User: Which surface does this 68-residue minibinder cover on its target, a tetratricopeptide repeat-containing protein from unclassified Atribacterota?

Target: MGTLYNELGKHDEALKCQEEALEISKKFKDEQAMANGLTNIGIIYTDSGKPEEALKLFQEALEINKKNKYQEGIANVFNNIGLAHSKLRETDQALNYYEKALKINKKIGYKEGVATNLGNIGLIYITLGKSEEALKYYQEALEVFIHMNAEPRIEILLKLIKIIEEEKKEK

Starting binder: RRELRRLFKSIFRIIRGGDGDYRTAEKAVDALEELRELEKDSDSDDDDKEAIDALLKLILRLFIAYQR

Model: It covers a hydrophobic patch on the target's helices, including L123, I126, I156, L160 and I163, bordered by K159 and the acidic E155, E166, E167 and E170. The binder's second and third helices lie across it. All structures and outcomes here come from computed predictions of the interface, not from measurements.

User: Each variant builds on the best so far, the working design. Binder K40 grazes target E166 and E170, and binder I59 grazes target L160. Do K40N and I59W strengthen binding?

Model: No, predicted binding gets much weaker, with no reliable placement for the binder. Tryptophan may be too bulky, or the lysine's charge may matter beside the acidic edge. The start remains the working design.

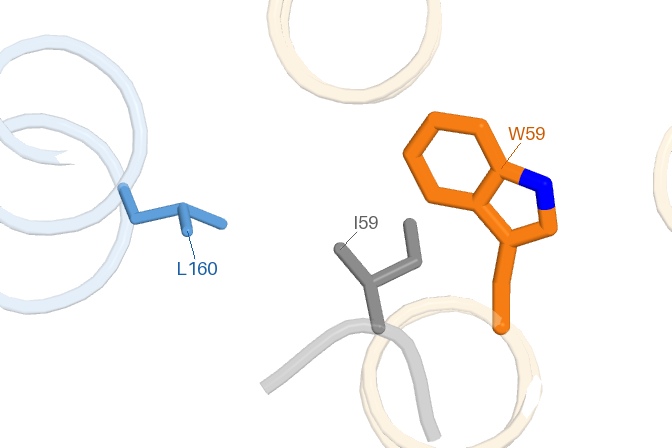
I59W near target L160, overlaid on the earlier pose, with the old side chain gray, the new one orange and target residues blue. The close-ups each come from a single predicted structure, whose polar contacts are dashed; the text goes by what most predictions agree on, which may be fewer bonds.

User: What happens with R16W, E26K and R36H? Binder R16 has no steady contact, E26 rests on target I156 near E155, and R36 touches target I163 and forms salt bridges with E166, E167 and E170.

Model: Modelled binding drops sharply, and no convincing complex emerges. Losing the arginine's salt bridges is a plausible cause, though the swaps cannot be separated.

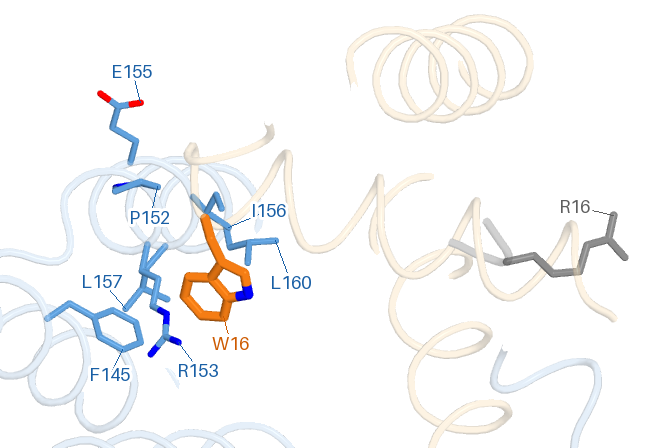
R16W overlaid on the earlier pose, with target F145, R153 and I156.

User: Binder E26 and D53 sit near like charges, target E155 and E167 respectively. Does the E26N, D53H variant lose or gain affinity?

Model: It gains predicted affinity and becomes the working design. N26 hydrogen-bonds to target K159 and H53 to target E167, while binder K57 picks up target L123. Replacing repulsions with hydrogen bonds probably helps, though either swap could dominate.

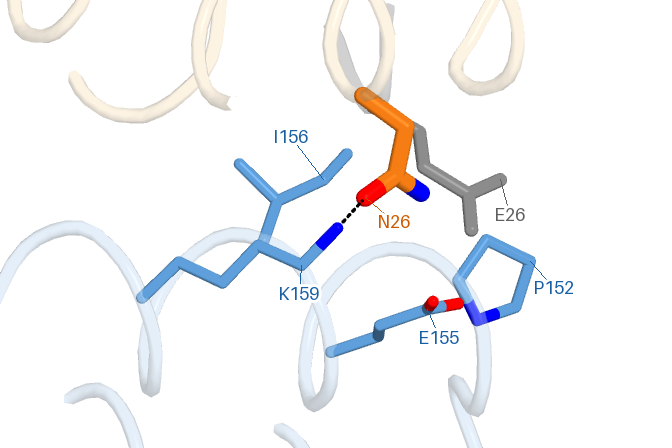
E26N beside target E155, I156 and K159.

User: Binder E33 lies against target I163, and K57 against target L123 and I126. Is E33R with K57E harmful or helpful?

Model: Harmful, by prediction. R33 sits near the target's positive K159, E57 keeps I126 but loses L123, and binder R36 loses its bridge to target E166. Repulsion and those lost contacts may both contribute.

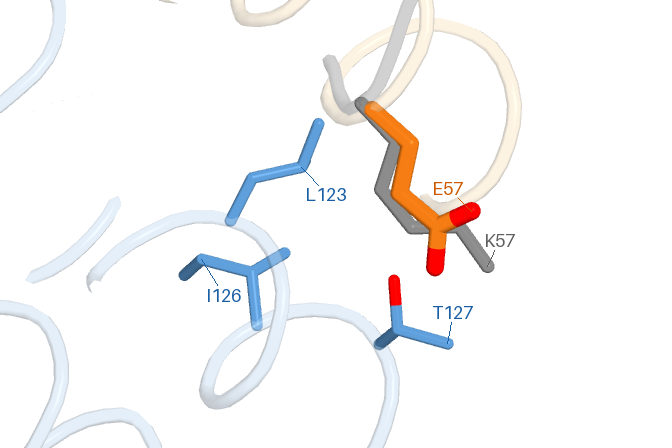
K57E beside target L123, I126 and T127.

User: Binder H53 bonds to target E167, I64 nestles against target Y138, L157 and L160, and Y66 touches target L83. Do H53E, I64T and Y66A strengthen binding?

Model: No, computed binding gets weaker. E53 faces the like-charged E167, T64 contacts target N120 instead of the hydrophobic cluster, and A66 has no steady partner. Renewed repulsion and reduced nonpolar contact are likely costs.

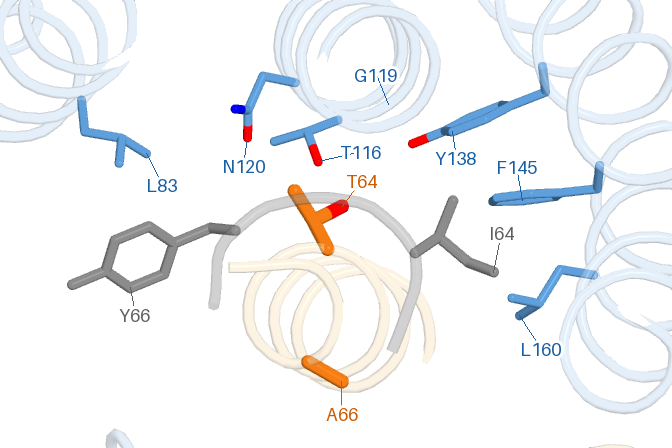
I64T and Y66A with target L83, N120, Y138 and L160.

User: What happens if H53 and I64, with those same contacts, take the swaps H53N and I64M?

Model: Binding is predicted to weaken. N53 hardly reaches target E167, M64 meets target F145, L157 and L160, and binder R36 loses target I163, E166 and E167. Asparagine may be too short to replace histidine, or methionine may shift the binder's seating.

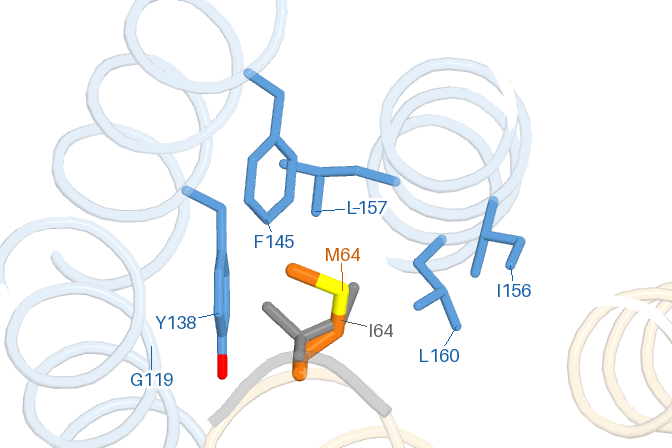
I64M among target Y138, F145, L157 and L160.

User: Binder E33 touches target I163, while L58 has no lasting contact. Is affinity lost or gained with E33Q and L58Q?

Model: Predicted affinity rises, and both swaps carry forward. Q33 still touches I163 and Q58 still has no partner, so the contacts do not explain the gain.

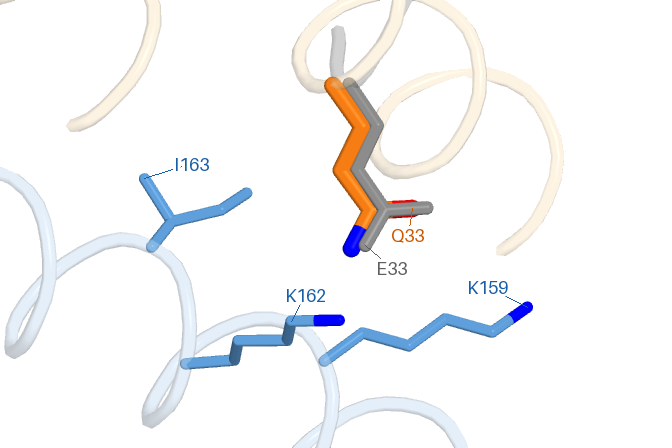
E33Q beside target K159, K162 and I163.

User: Outside the binder's helices, D43 has no steady contact and R68 brushes target T116. Are D43N and R68D harmful or helpful?

Model: Harmful, the prediction suggests. N43 remains unengaged, and D68 only skims target E112 and R153. Such faint contacts offer no clear reason.

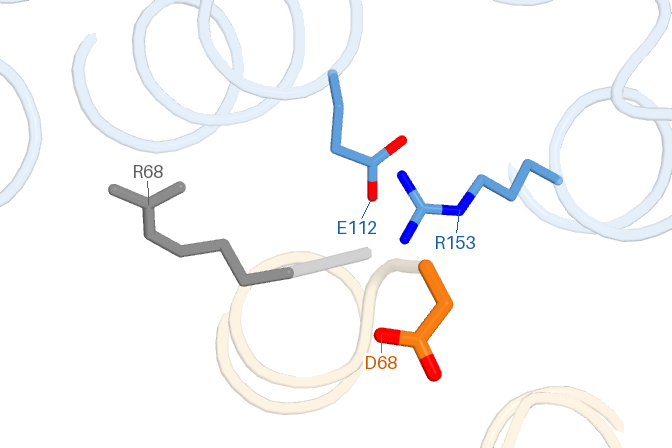
R68D near target E112 and R153, with the old binder overlaid on the new pose.

User: Binder S44 has no regular partner, and Y66 now just grazes target R153. Do S44A and Y66M strengthen binding?

Model: Yes, modelled binding strengthens, making this the working design. Neither new residue holds a steady contact, but binder I64 gains target T116. A small repositioning may be responsible.

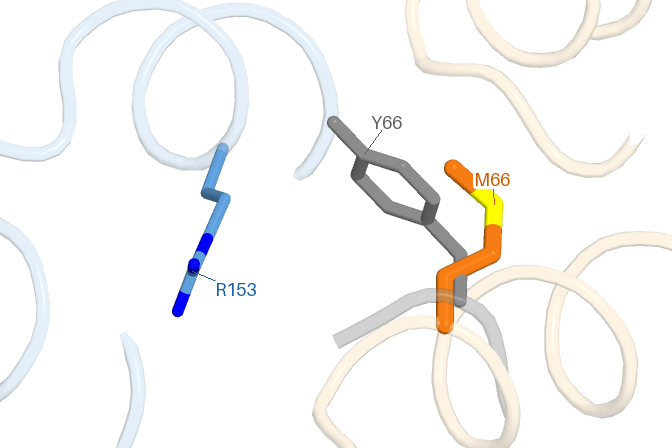
Y66M near target R153.

User: What happens with R23P and R68D? Binder R23, in the second helix, has no stable contact, and R68 now brushes target E112.

Model: Predicted binding gets far weaker, leaving no dependable pose. Proline lacks the backbone hydrogen that helices use for bonding, so it may distort a helix carrying much of the interface.

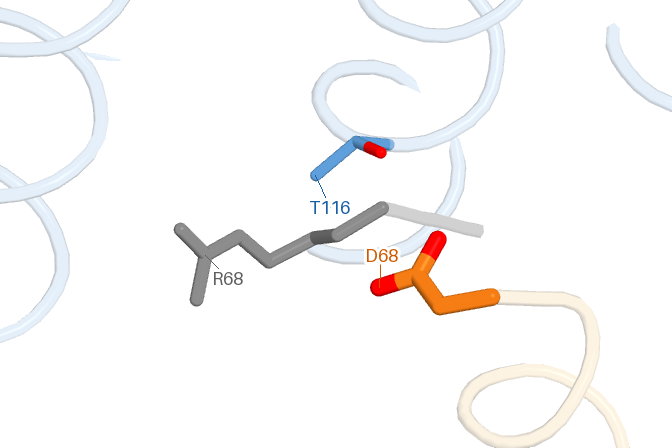
R68D overlaid on the earlier pose, near target T116.

User: Binder H53 bonds to target E167, and Q67 leans on target F145. Does the H53I, Q67H variant lose or gain affinity?

Model: It loses a great deal of predicted affinity, and its placement becomes uncertain. Isoleucine's side chain cannot hydrogen-bond to E167, a likely cost, though Q67H may share the blame.

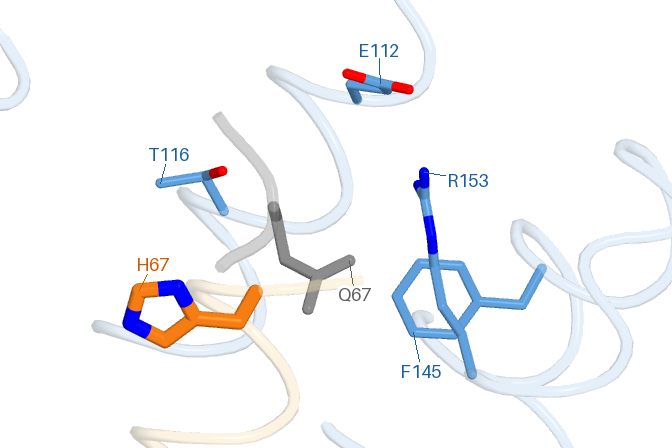
Q67H overlaid on the earlier pose, with target T116, F145 and R153.

User: Binder Q33 and L56 both contact target I163. Is Q33L with L56I harmful or helpful?

Model: Harmful, as modelled. Both keep I163, and L33 adds target K159, but binder R36 loses target I163 and E166, and binder K40 loses its bridge to target E170. The altered shapes may displace these charged neighbours.

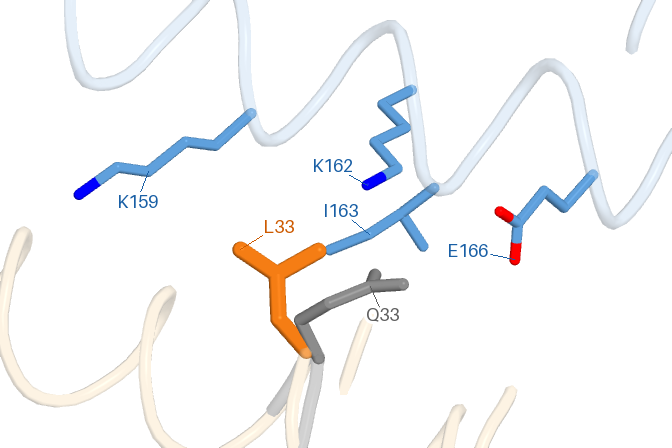
Q33L beside target K159, I163 and E166.

User: Binder A25 scarcely reaches target I156, E34 has no steady contact, and R68 brushes target E112. Do A25V, E34Q and R68D strengthen binding?

Model: Yes, predicted binding strengthens, and all three join the working design. V25 presses against I156, and D68 forms a salt bridge with target R153. Binder Y22 trades R153 for a hydrogen bond to target E155, and binder L60 gains target I164. Valine plausibly fills space that alanine leaves open. R68D also appears in two losing variants, so its own contribution is unclear.

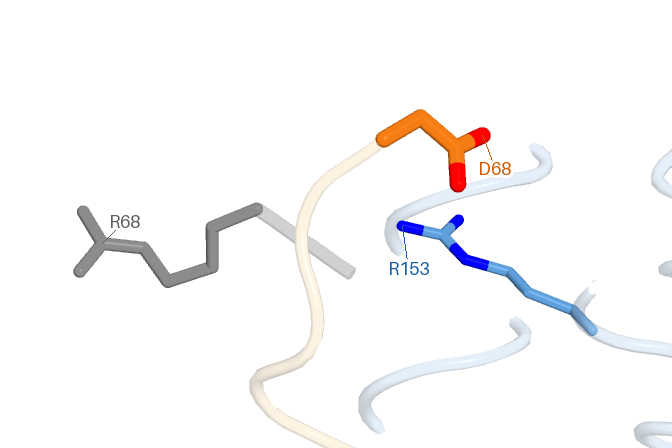
R68D beside target R153, with the old binder overlaid on the new pose.

User: Besides bonding to E155, binder Y22 covers target P152 and I156, while binder A54 has no lasting partner. What happens with Y22A and A54E?

Model: Computed binding falls steeply, with no trustworthy pose. Alanine removes both the ring and its hydroxyl, probably loosening this end of the interface.

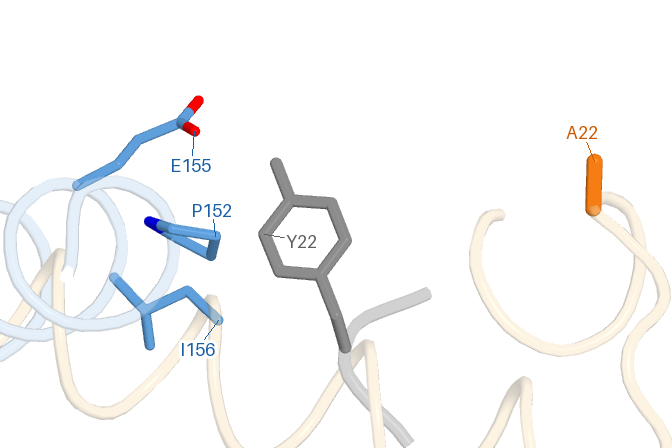
Y22A overlaid on the earlier pose, with target P152, E155 and I156.

User: Does Y22A lose or gain affinity alongside A31L and Q67K instead? Binder A31 has no steady contact, and Q67 now skims target R153.

Model: Predicted affinity is again far lower, and the binder finds no settled position. Two large losses sharing Y22A point to the tyrosine, although neither isolates it.

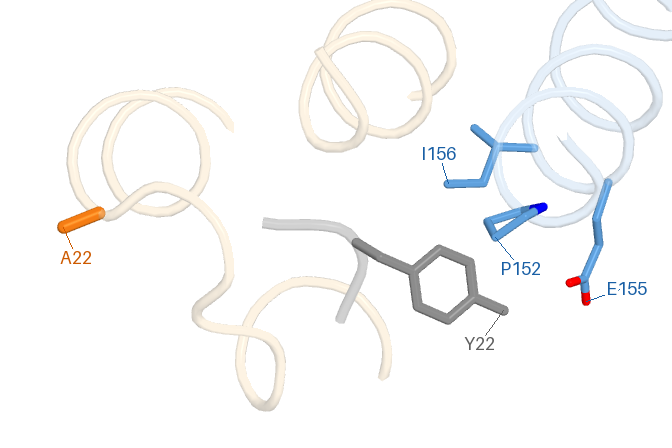
Y22A near target P152, E155 and I156, with this variant overlaid on the earlier pose.

User: Binder E37 sits near the like-charged target E166, and R61 rests on target L123. Are E37V and R61K harmful or helpful?

Model: Neither, apparently: predicted binding is roughly unchanged, so the working design stays. V37 has no steady contact, K61 keeps L123, and binder L60 loses target I164. Lysine seems able to stand in for arginine, and any relief from repulsion may be small or offset.

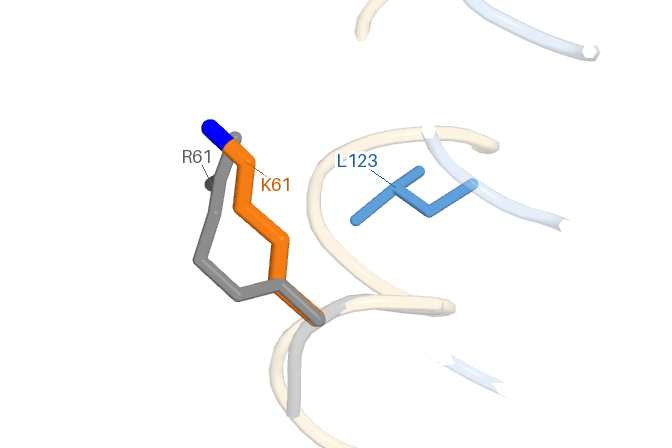
R61K beside target L123.

User: Which design is best overall?

Model: The one carrying A25V, E26N, E33Q, E34Q, S44A, D53H, L58Q, Y66M and R68D. It is predicted to bind far better than the start, with a confidently modelled interface.

Final binder: RRELRRLFKSIFRIIRGGDGDYRTVNKAVDALQQLRELEKDSDADDDDKEAIHALLKQILRLFIAMQD

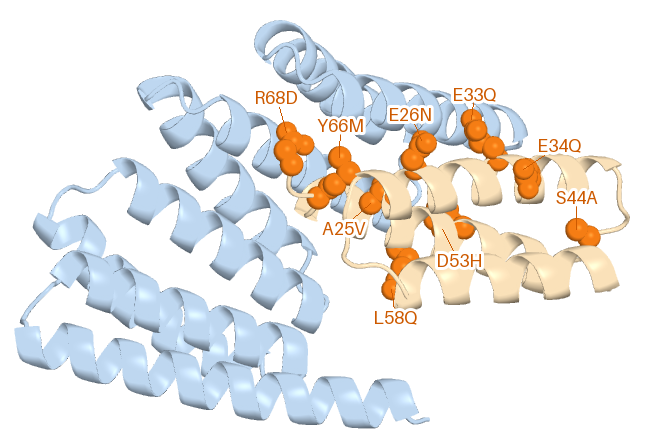
The final complex, with the target pale blue, the binder pale orange and side chains that differ from the start as orange spheres.

User: What does this target want from a binder?

Model: The predictions favor a nonpolar centre. On the binder's second helix, V25, V29 and L32 cover target I156, L160 and I163. On its third, L56, L60, F63 and I64 extend that cover across target L123, Y138, F145 and L157. Several of these are never swapped, so their importance is inferred from contacts alone.

Around the rim, they favor matched polar partners: binder Y22 with its ring on target P152 and a hydrogen bond to E155, binder N26 and D30 at target K159, and a neutral Q33 over target I163. Positive binder R36 and K40 meet the target's acidic edge, binder H53 bonds to target E167, and binder D68 pairs with target R153.

They disfavor like charges facing target K159 or E167, proline in the second helix, tryptophan at binder position 59, and the tested replacements for binder Y22, R36, H53 and I64. Each caution is tentative, because every variant combines swaps.